A phenylalanine on a helix of the target, an AsnC family transcriptional regulator from Pseudomonadota, marks the site studied here. Nearby runs a β-strand with backbone groups available for pairing. The binder is a 64-residue miniprotein. All complexes described are models, and every outcome is predicted from them rather than measured.

Target sequence: MENETPVIDDIDRRILVLLQSDASLPCSKIASEVGLSQPQCWRRIQQFRRDGWISGVVALLDRTKLGVGTQLFVHVRVNKKDPTSIAEFSRAIRELPEVLECHAILGAFDFMLRVVVPDIDAYHRFHFDKLDHVPHIREVRCMTSVAQVKYTTSLPLM

Starting binder: GPVEVPFSEIKAFEKRLKSSLKKAGISPEPKSFEMTVIRDDKEKVLRISAIYDGKTLKEVLKLN

Structure prediction before any mutation:
Amino acid sequence: MENETPVIDDIDRRILVLLQSDASLPCSKIASEVGLSQPQCWRRIQQFRRDGWISGVVALLDRTKLGVGTQLFVHVRVNKKDPTSIAEFSRAIRELPEVLECHAILGAFDFMLRVVVPDIDAYHRFHFDKLDHVPHIREVRCMTSVAQVKYTTSLPLM
Amino acid sequence: GPVEVPFSEIKAFEKRLKSSLKKAGISPEPKSFEMTVIRDDKEKVLRISAIYDGKTLKEVLKLN
Repeated sequence: MENETPVIDDIDRRILVLLQSDASLPCSKIASEVGLSQPQCWRRIQQFRRDGWISGVVALLDRTKLGVGTQLFVHVRVNKKDPTSIAEFSRAIRELPEVLECHAILGAFDFMLRVVVPDIDAYHRFHFDKLDHVPHIREVRCMTSVAQVKYTTSLPLM
Repeated sequence: GPVEVPFSEIKAFEKRLKSSLKKAGISPEPKSFEMTVIRDDKEKVLRISAIYDGKTLKEVLKLN
């Protein structure tokens, strides 16, 4: 008796490649590109959503036009690493809208954050008015992203 | 009561920072910025080391 785990086929992969580059494409255009009928293509896309292959659909906004053009990478070291203390830290971080990402890492620092603010003065206010109130922080080292050389939400589907 | 930097200390730091950058001839919008903040609960201070376009500023802010 064989155990089969469903995998995406080549047509599925091609549909997902198109969708992750432009989720607003009409189903008719996707179907034409991948050689399916429109109902067949629609069914595959709905299955992606039901099965969680598509985790969400969002607009990507221009940070600079919206007044939060300054990006920083922020490393944090905490002084308590038991599960309860990490949960308290994590909960507080989740409440900070300036923090776009927070990753637990191994090394000299415990977390890496991606932060957006209007300018460096705003980072100072964010740091001392908000970040400094997050429990268990021992050390924070931040640096500006002086140029964003590459950014993509596209996964390599080869 | 939270153990935090008093608002007056933050305002004083901002004023000193702007003065120091102007005195050093650094743009009001520096292109690069790095800052390390270390909390010292024994001395009740934050120790700040910051670099603005290659120019170093060090400060100590009191905690409540």

In the starting design, the binder's second strand pairs with the target backbone between Arg138 and Thr144, while its first helix and third strand surround that phenylalanine, Phe128. Residues numbered up to 64 below are the binder's, and all higher numbers are the target's. Each step mutates the baseline, meaning the best design so far.

## Step 1: Positions 14 and 29

The binder takes methionine in place of Glu14, a first-helix residue that grazes target Arg125, and lysine in place of Glu29, a loop residue without steady contact. Predicted affinity is essentially unchanged, and neither mutation is kept. Met14 rests against Asp121 and His124, and binder Leu17 also reaches His124, while Lys29 stays free. The added packing brings no evident benefit here.

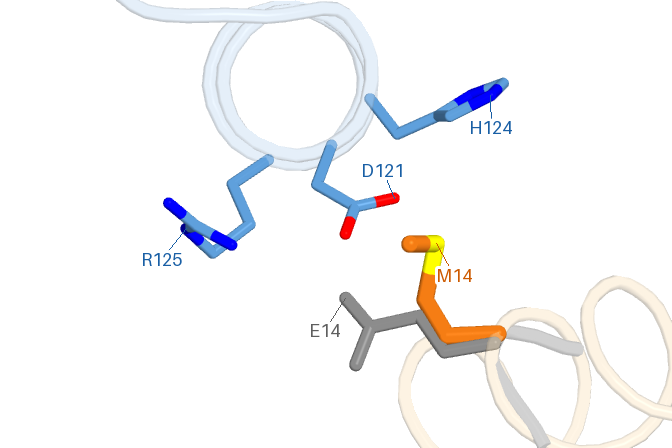
Methionine (orange) in place of Glu14 (gray), with target Asp121, His124 and Arg125 in blue. These views use one predicted model apiece and draw its polar contacts as dashes; the text goes by what most predictions agree on, which may be fewer bonds.

## Step 2: Positions 33 and 46

Tyrosine goes in place of Phe33, whose ring sits among target Leu72, Ile120, Tyr123, His124, Cys142 and Thr144, and phenylalanine in place of Leu46, which touches Phe128. Predicted affinity falls sharply, and no reliable pose emerges. A hydroxyl may suit that largely nonpolar pocket poorly, or the new ring may crowd Phe128; the two effects cannot be separated.

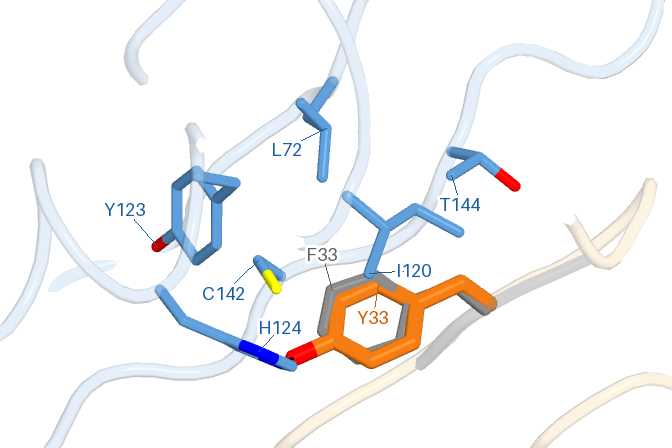
Tyrosine in place of Phe33, among target residues including Leu72, Ile120 and Tyr123.

## Step 3: Positions 32 and 52

This step puts valine in place of Ser32, a loop residue skimming target Thr144 and Val146, and asparagine in place of Tyr52, which lies against His124 and hydrogen-bonds to it. The result is a steep fall in predicted affinity, with the binder's placement uncertain. Asparagine may be too short to reach His124 from the third strand, although the valine could also contribute.

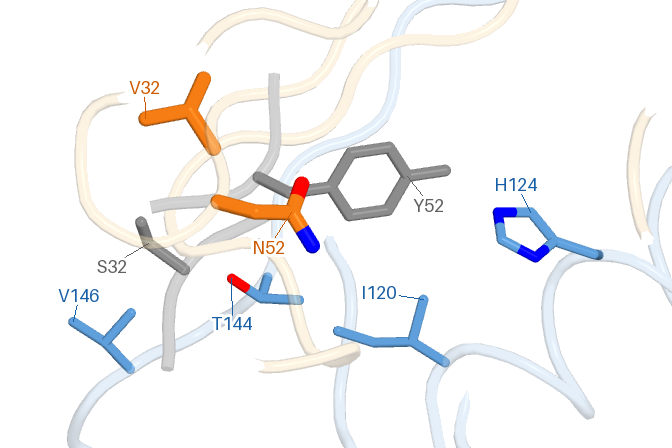
Asparagine in place of Tyr52 and valine in place of Ser32, overlaid on the baseline pose beside target Ile120, His124, Thr144 and Val146.

## Step 4: Positions 30 and 34

Valine comes in place of Pro30, a loop contact for target Ile120, and glutamine in place of Glu34, which touches Met143 and forms a salt bridge with Arg141. Predicted affinity falls. Gln34 keeps Met143 but loses the bridge, Val30 scarcely reaches Ile120, and binder Tyr52 no longer packs against His124. Losing either the charge or proline's rigidity could be responsible.

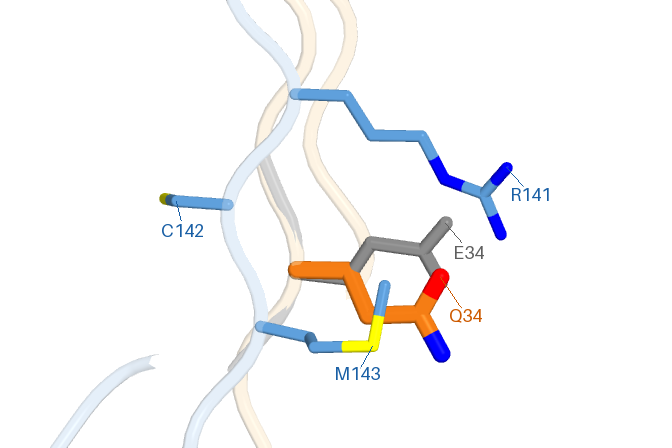
Glutamine in place of Glu34, beside target Arg141, Cys142 and Met143.

## Step 5: Positions 37 and 38

The pairing strand receives methionine in place of Val37, which meets target His127, and leucine in place of Ile38, which meets Glu139. Predicted affinity drops. The new side chains additionally reach Phe128 and Arg138, respectively, but binder Met35 loses His127, and Leu46 and Ile48 lose Phe128. Methionine may displace its neighbors, and both mutations remove the β-branching that favors strands.

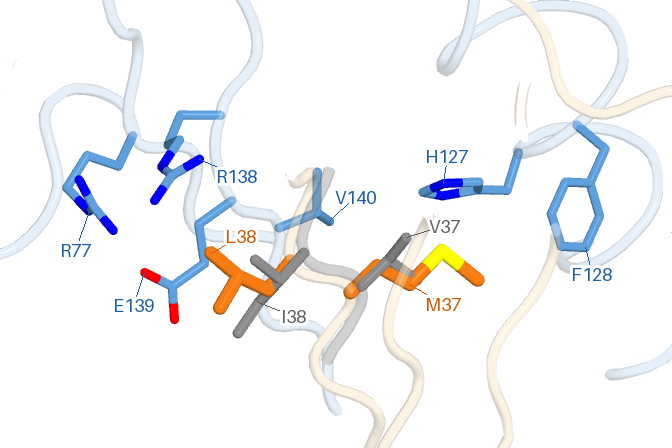
Methionine in place of Val37 and leucine in place of Ile38, near target His127, Phe128, Arg138 and Glu139.

## Step 6: Positions 4 and 13

Arginine stands in place of Glu4, which touches target His133 from the first strand, and glycine in place of Phe13, a helical contact for Phe128. Predicted affinity falls a long way, and the model gives no dependable arrangement. Glycine removes an aromatic contact and tends to destabilize helices, a plausible cause, though arginine's share is unknown.

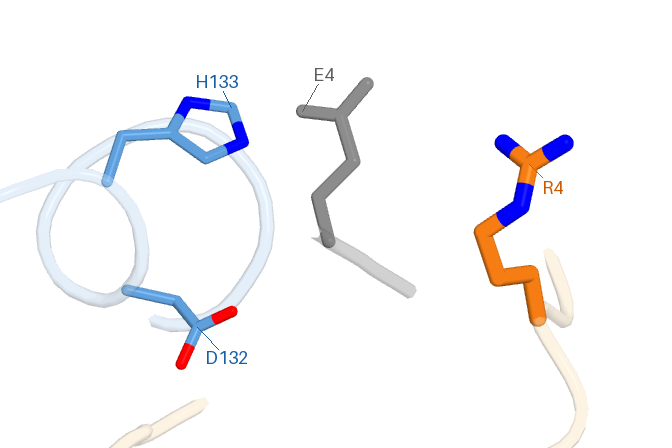
Arginine in place of Glu4, overlaid on the baseline pose near target Asp132 and His133.

## Step 7: Positions 36 and 39

The mutations are tryptophan in place of Thr36, which lies against target Glu139, and aspartate in place of Arg39, the salt-bridge partner of Asp132. A large fall in predicted affinity follows, leaving no trustworthy contacts to inspect. Aspartate could repel Asp132, and the bulky indole could disturb strand pairing.

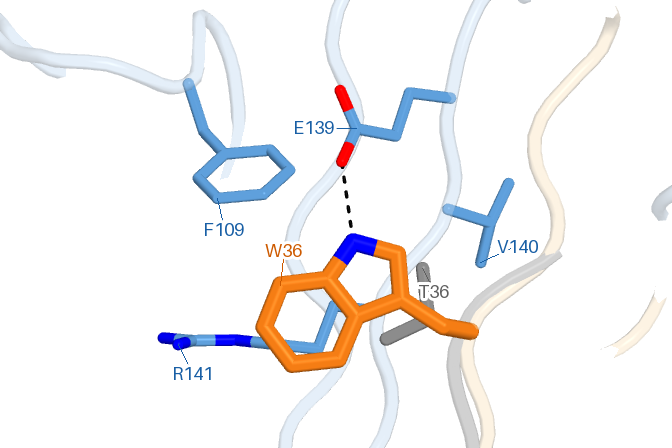
Tryptophan in place of Thr36, with target Phe109, Glu139, Val140 and Arg141.

## Step 8: Position 38

A single mutation puts glutamate in place of Ile38, next to target Glu139. Predicted affinity falls. Glu38 still touches Glu139, but this brings two negative charges together, and their repulsion is the likely cost.

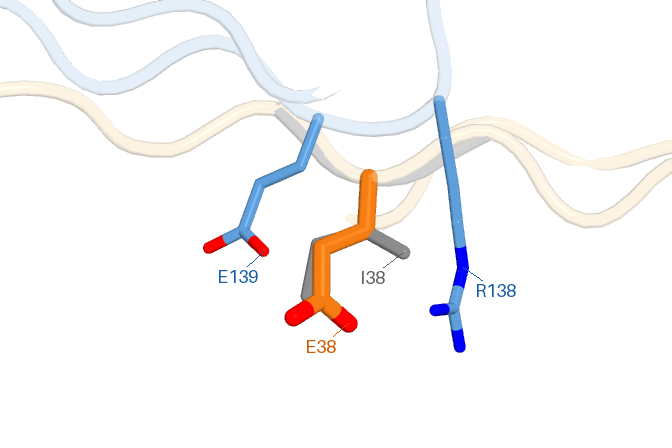
Glutamate in place of Ile38, beside target Arg138 and Glu139.

## Step 9: Positions 35 and 36

Tryptophan enters in place of Met35, which nestles against target Tyr123, His124 and His127, with leucine in place of Thr36, the neighbor of Glu139. Predicted affinity declines. Trp35 adds Phe128 and Leu36 adds Arg141, yet binder Phe33 loses its packing against Thr144, and Leu46 leaves Phe128. The larger side chains seem to gain contacts at the expense of existing ones.

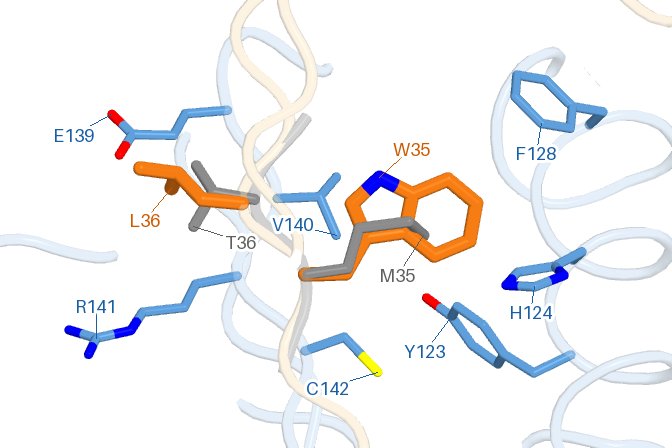
Tryptophan in place of Met35 and leucine in place of Thr36, near target Tyr123, His124, Phe128, Glu139 and Arg141.

## Step 10: Positions 31 and 48

The binder takes leucine in place of Lys31, a loop residue brushing target Thr144 and Val146, and tryptophan in place of Ile48, a third-strand contact for Phe128. Predicted affinity falls steeply, so the starting design remains the baseline. Without a credible pose, the contacts cannot show which mutation is responsible.

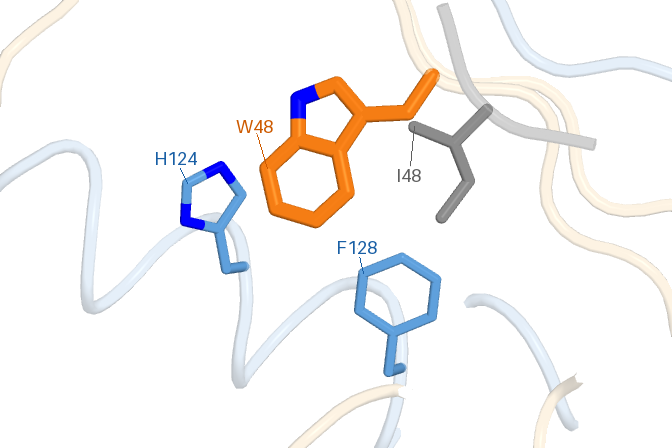
Tryptophan in place of Ile48, overlaid on the baseline pose near target His124 and Phe128.

## Step 11: Position 48

Tryptophan in place of Ile48, against target Phe128, is now tested alone. Predicted affinity rises greatly, and this design becomes the baseline. Trp48 keeps the Phe128 contact, while binder Leu17 reaches His124 and Lys18 reaches Asp121. There are apparent costs: Glu14 approaches the like-charged Asp129, Glu4 leaves His133, Phe33 leaves His124, and the Glu34 bridge to Arg141 opens.

The indole may reseat the first helix against the target. The result also implicates Leu31 in the preceding fall, at least in combination with Trp48.

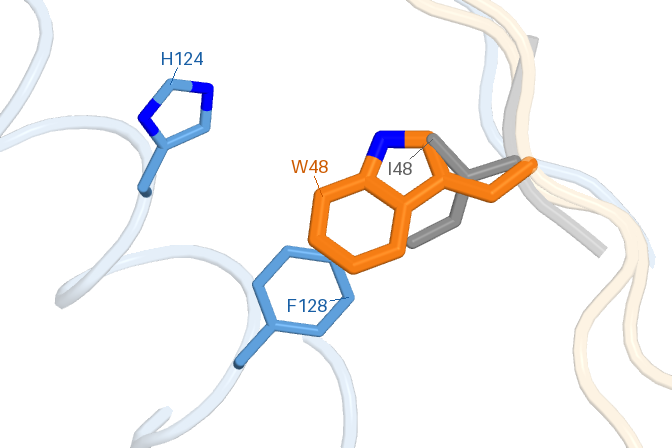
Tryptophan in place of Ile48, beside target His124 and Phe128.

## Step 12: Positions 14 and 29

Methionine in place of Glu14 and lysine in place of Glu29 return on the new baseline. Here Glu14 lies against target Arg125, hydrogen-bonds to its backbone and sits near Asp129, while Glu29 touches Asp119. Predicted affinity rises, and both mutations are carried forward.

Met14 packs against Arg125 and Phe128, and Lys29 against Asp119. Each mutation removes an acid from beside a target aspartate, so either may help. The contrast with step 1 suggests that their value depends on how the binder is seated.

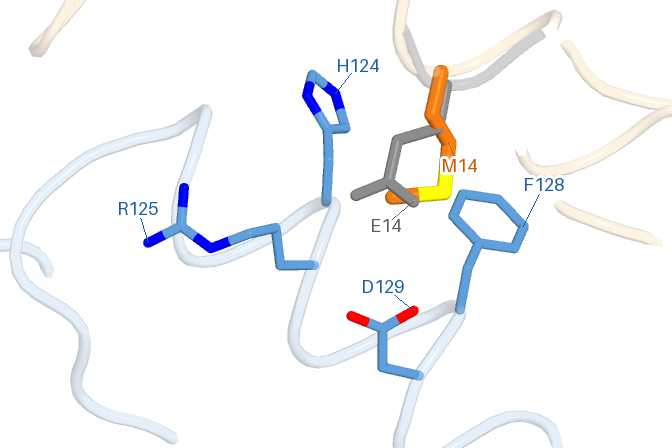
Methionine in place of Glu14, with target His124, Arg125, Phe128 and Asp129.

## Step 13: Position 41

Glutamate goes in place of Asp41, a loop residue in marginal contact with target Asn79. Predicted affinity holds level, and the baseline stands. Glu41 finds no lasting partner, consistent with a peripheral position.

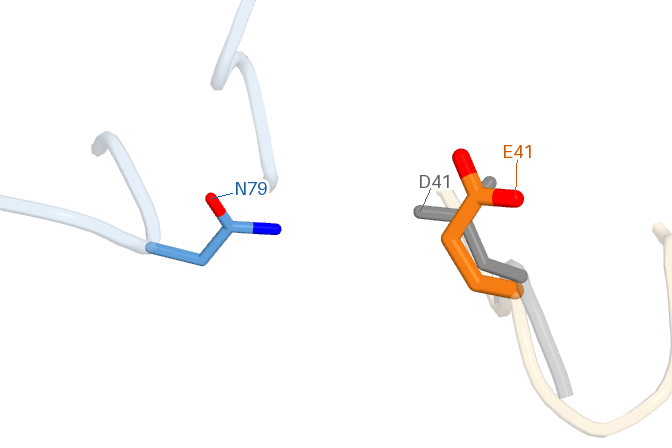
Glutamate in place of Asp41, near target Asn79.

## Step 14: Position 55

This step puts leucine in place of Lys55, a loop residue with no stable target contact. Little changes in predicted affinity, and the mutation is set aside. Leucine likewise stays clear of the target, which probably explains the indifference.

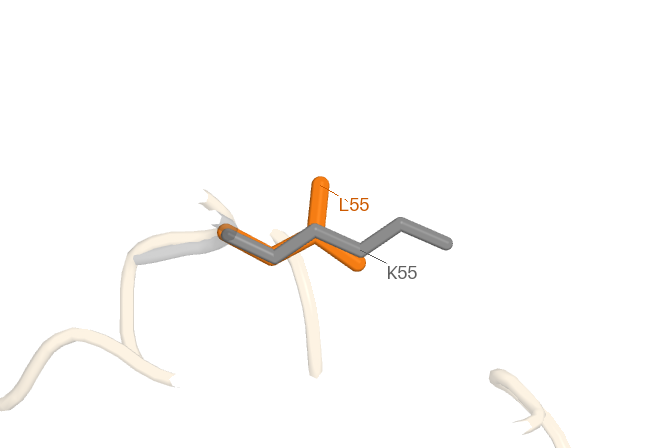
Leucine in place of Lys55, with no target residue close enough to draw.

## Step 15: Positions 34 and 37

Phenylalanine comes in place of Glu34, which rests on target Met143, and serine in place of Val37, now touching both His127 and Phe128. Predicted affinity falls heavily, and the binder has no well-defined position. Serine would shed nonpolar packing and strand preference, but the ring at position 34 may also be disruptive.

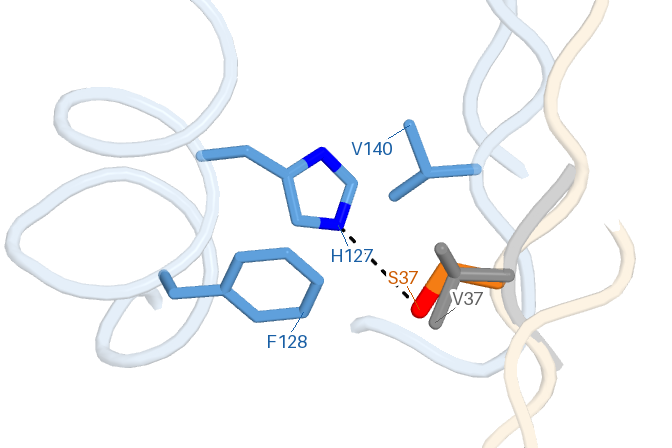
Serine in place of Val37, with target His127, Phe128 and Val140.

## Step 16: Positions 48 and 55

Isoleucine returns in place of Trp48, against target Phe128, together with leucine in place of Lys55, which lies off the interface. Predicted affinity rises, and both mutations enter the baseline. Ile48 retains Phe128 and Leu55 remains free. Binder Phe13 regains Phe128, Pro28 meets Asp119 and Met35 packs against Cys142, while Lys18 loses a salt bridge to Asp121.

Since Leu55 alone is neutral in step 14, the smaller residue at position 48 is the likelier cause, perhaps making room around Phe128 now that Met14 is present. A joint effect remains possible.

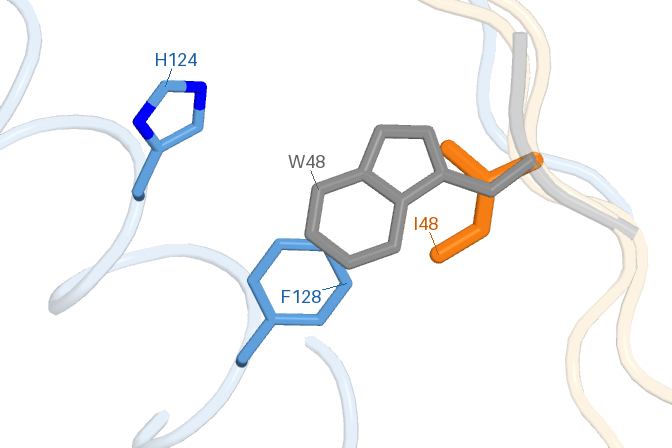
Isoleucine in place of Trp48, beside target His124 and Phe128.

## Step 17: Position 36

Leucine in place of Thr36, next to target Glu139, is tested by itself. Predicted affinity falls sharply. Leu36 adds Arg141, binder Lys18 bridges to Asp121, and Arg39 hydrogen-bonds to the backbone of Leu131 and Asp132. However, Ile10 and Phe13 lose Phe128, and Met14 loses Arg125. The new polar contacts apparently cannot compensate for looser helix packing. As in step 9, leucine here accompanies lost contact with Phe128.

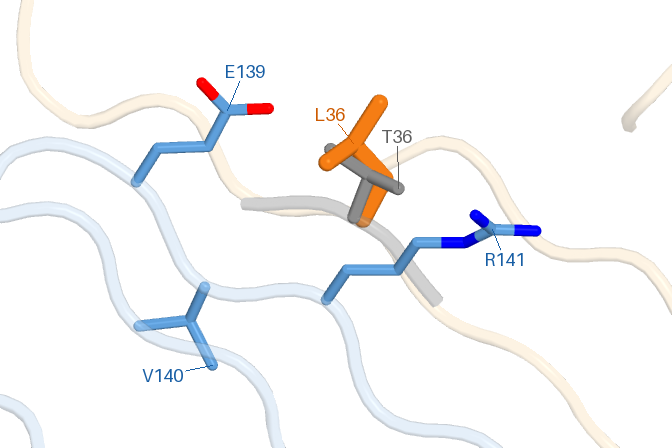
Leucine in place of Thr36, beside target Glu139, Val140 and Arg141.

## Step 18: Positions 30 and 35

Asparagine goes in place of Pro30, which rests on target Ile120, and aspartate in place of Met35, which contacts Tyr123, His124, His127, Phe128 and Cys142. Predicted affinity falls. Asp35 keeps only its backbone hydrogen bond to Cys142, and Asn30 hardly reaches Ile120. Binder Phe33 loses packing against Cys142 and Thr144, and Val37 against Phe128. A short, charged side chain probably cannot fill methionine's space, though losing proline may also matter.

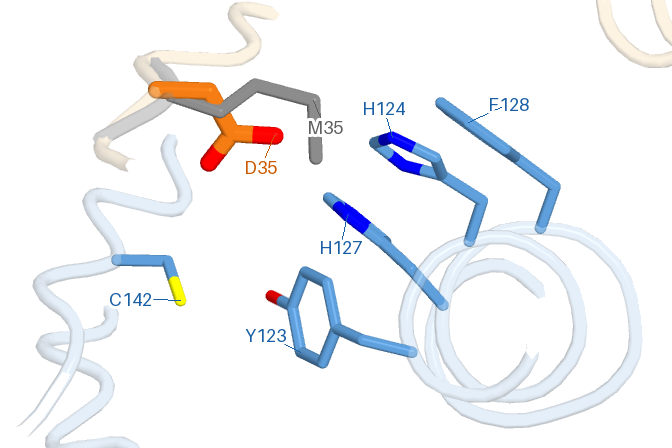
Aspartate in place of Met35, among target Tyr123, His124, His127, Phe128 and Cys142.

The best design overall is that of step 16: GPVEVPFSEIKAFMKRLKSSLKKAGISPKPKSFEMTVIRDDKEKVLRISAIYDGLTLKEVLKLN

It carries methionine in place of Glu14, lysine in place of Glu29 and leucine in place of Lys55. Its interface is modeled with confidence, and its predicted affinity is far above that of the start. Yet only Leu55 separates it from the neutral variant of step 1. No direct contact explains that difference, so credit for individual mutations remains tentative.

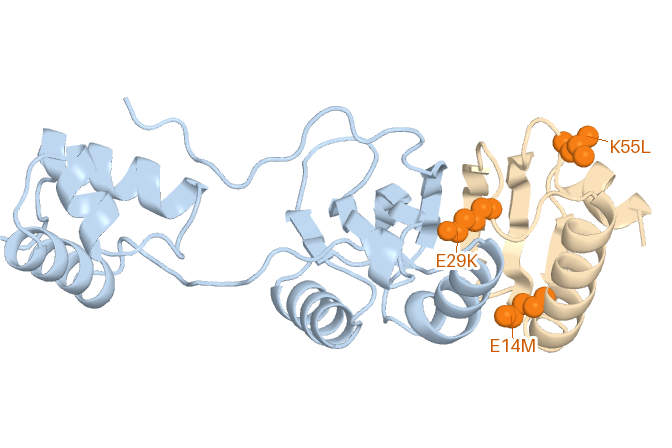
The final complex, with the target pale blue, the binder pale orange and side chains that differ from the start as orange spheres.

Against this target, the predictions favor a strand that pairs with the backbone of Arg138, Val140, Cys142 and Thr144. Along it, the binder presents phenylalanine at 33 to the pocket by Leu72 and Tyr123, flexible methionine at 35 and compact valine at 37 to the target helix, and arginine at 39 to Asp132. The β-branched Thr36 and Ile38 lie beside Glu139. Nonpolar side chains at binder positions 10, 13, 14, 46 and 48 enclose Phe128, with the preferred size at 48 apparently depending on its neighbors. Pro30 and Tyr52 cover target Ile120 and His124.

The predictions disfavor leucine at 36 and glutamate at 38, each tested alone. Paired mutations suggest, less firmly, avoiding acids near target Asp119, Asp129 and Asp132, small or polar replacements at the nonpolar contacts, leucine at 31, and added bulk that displaces the packing around Phe128.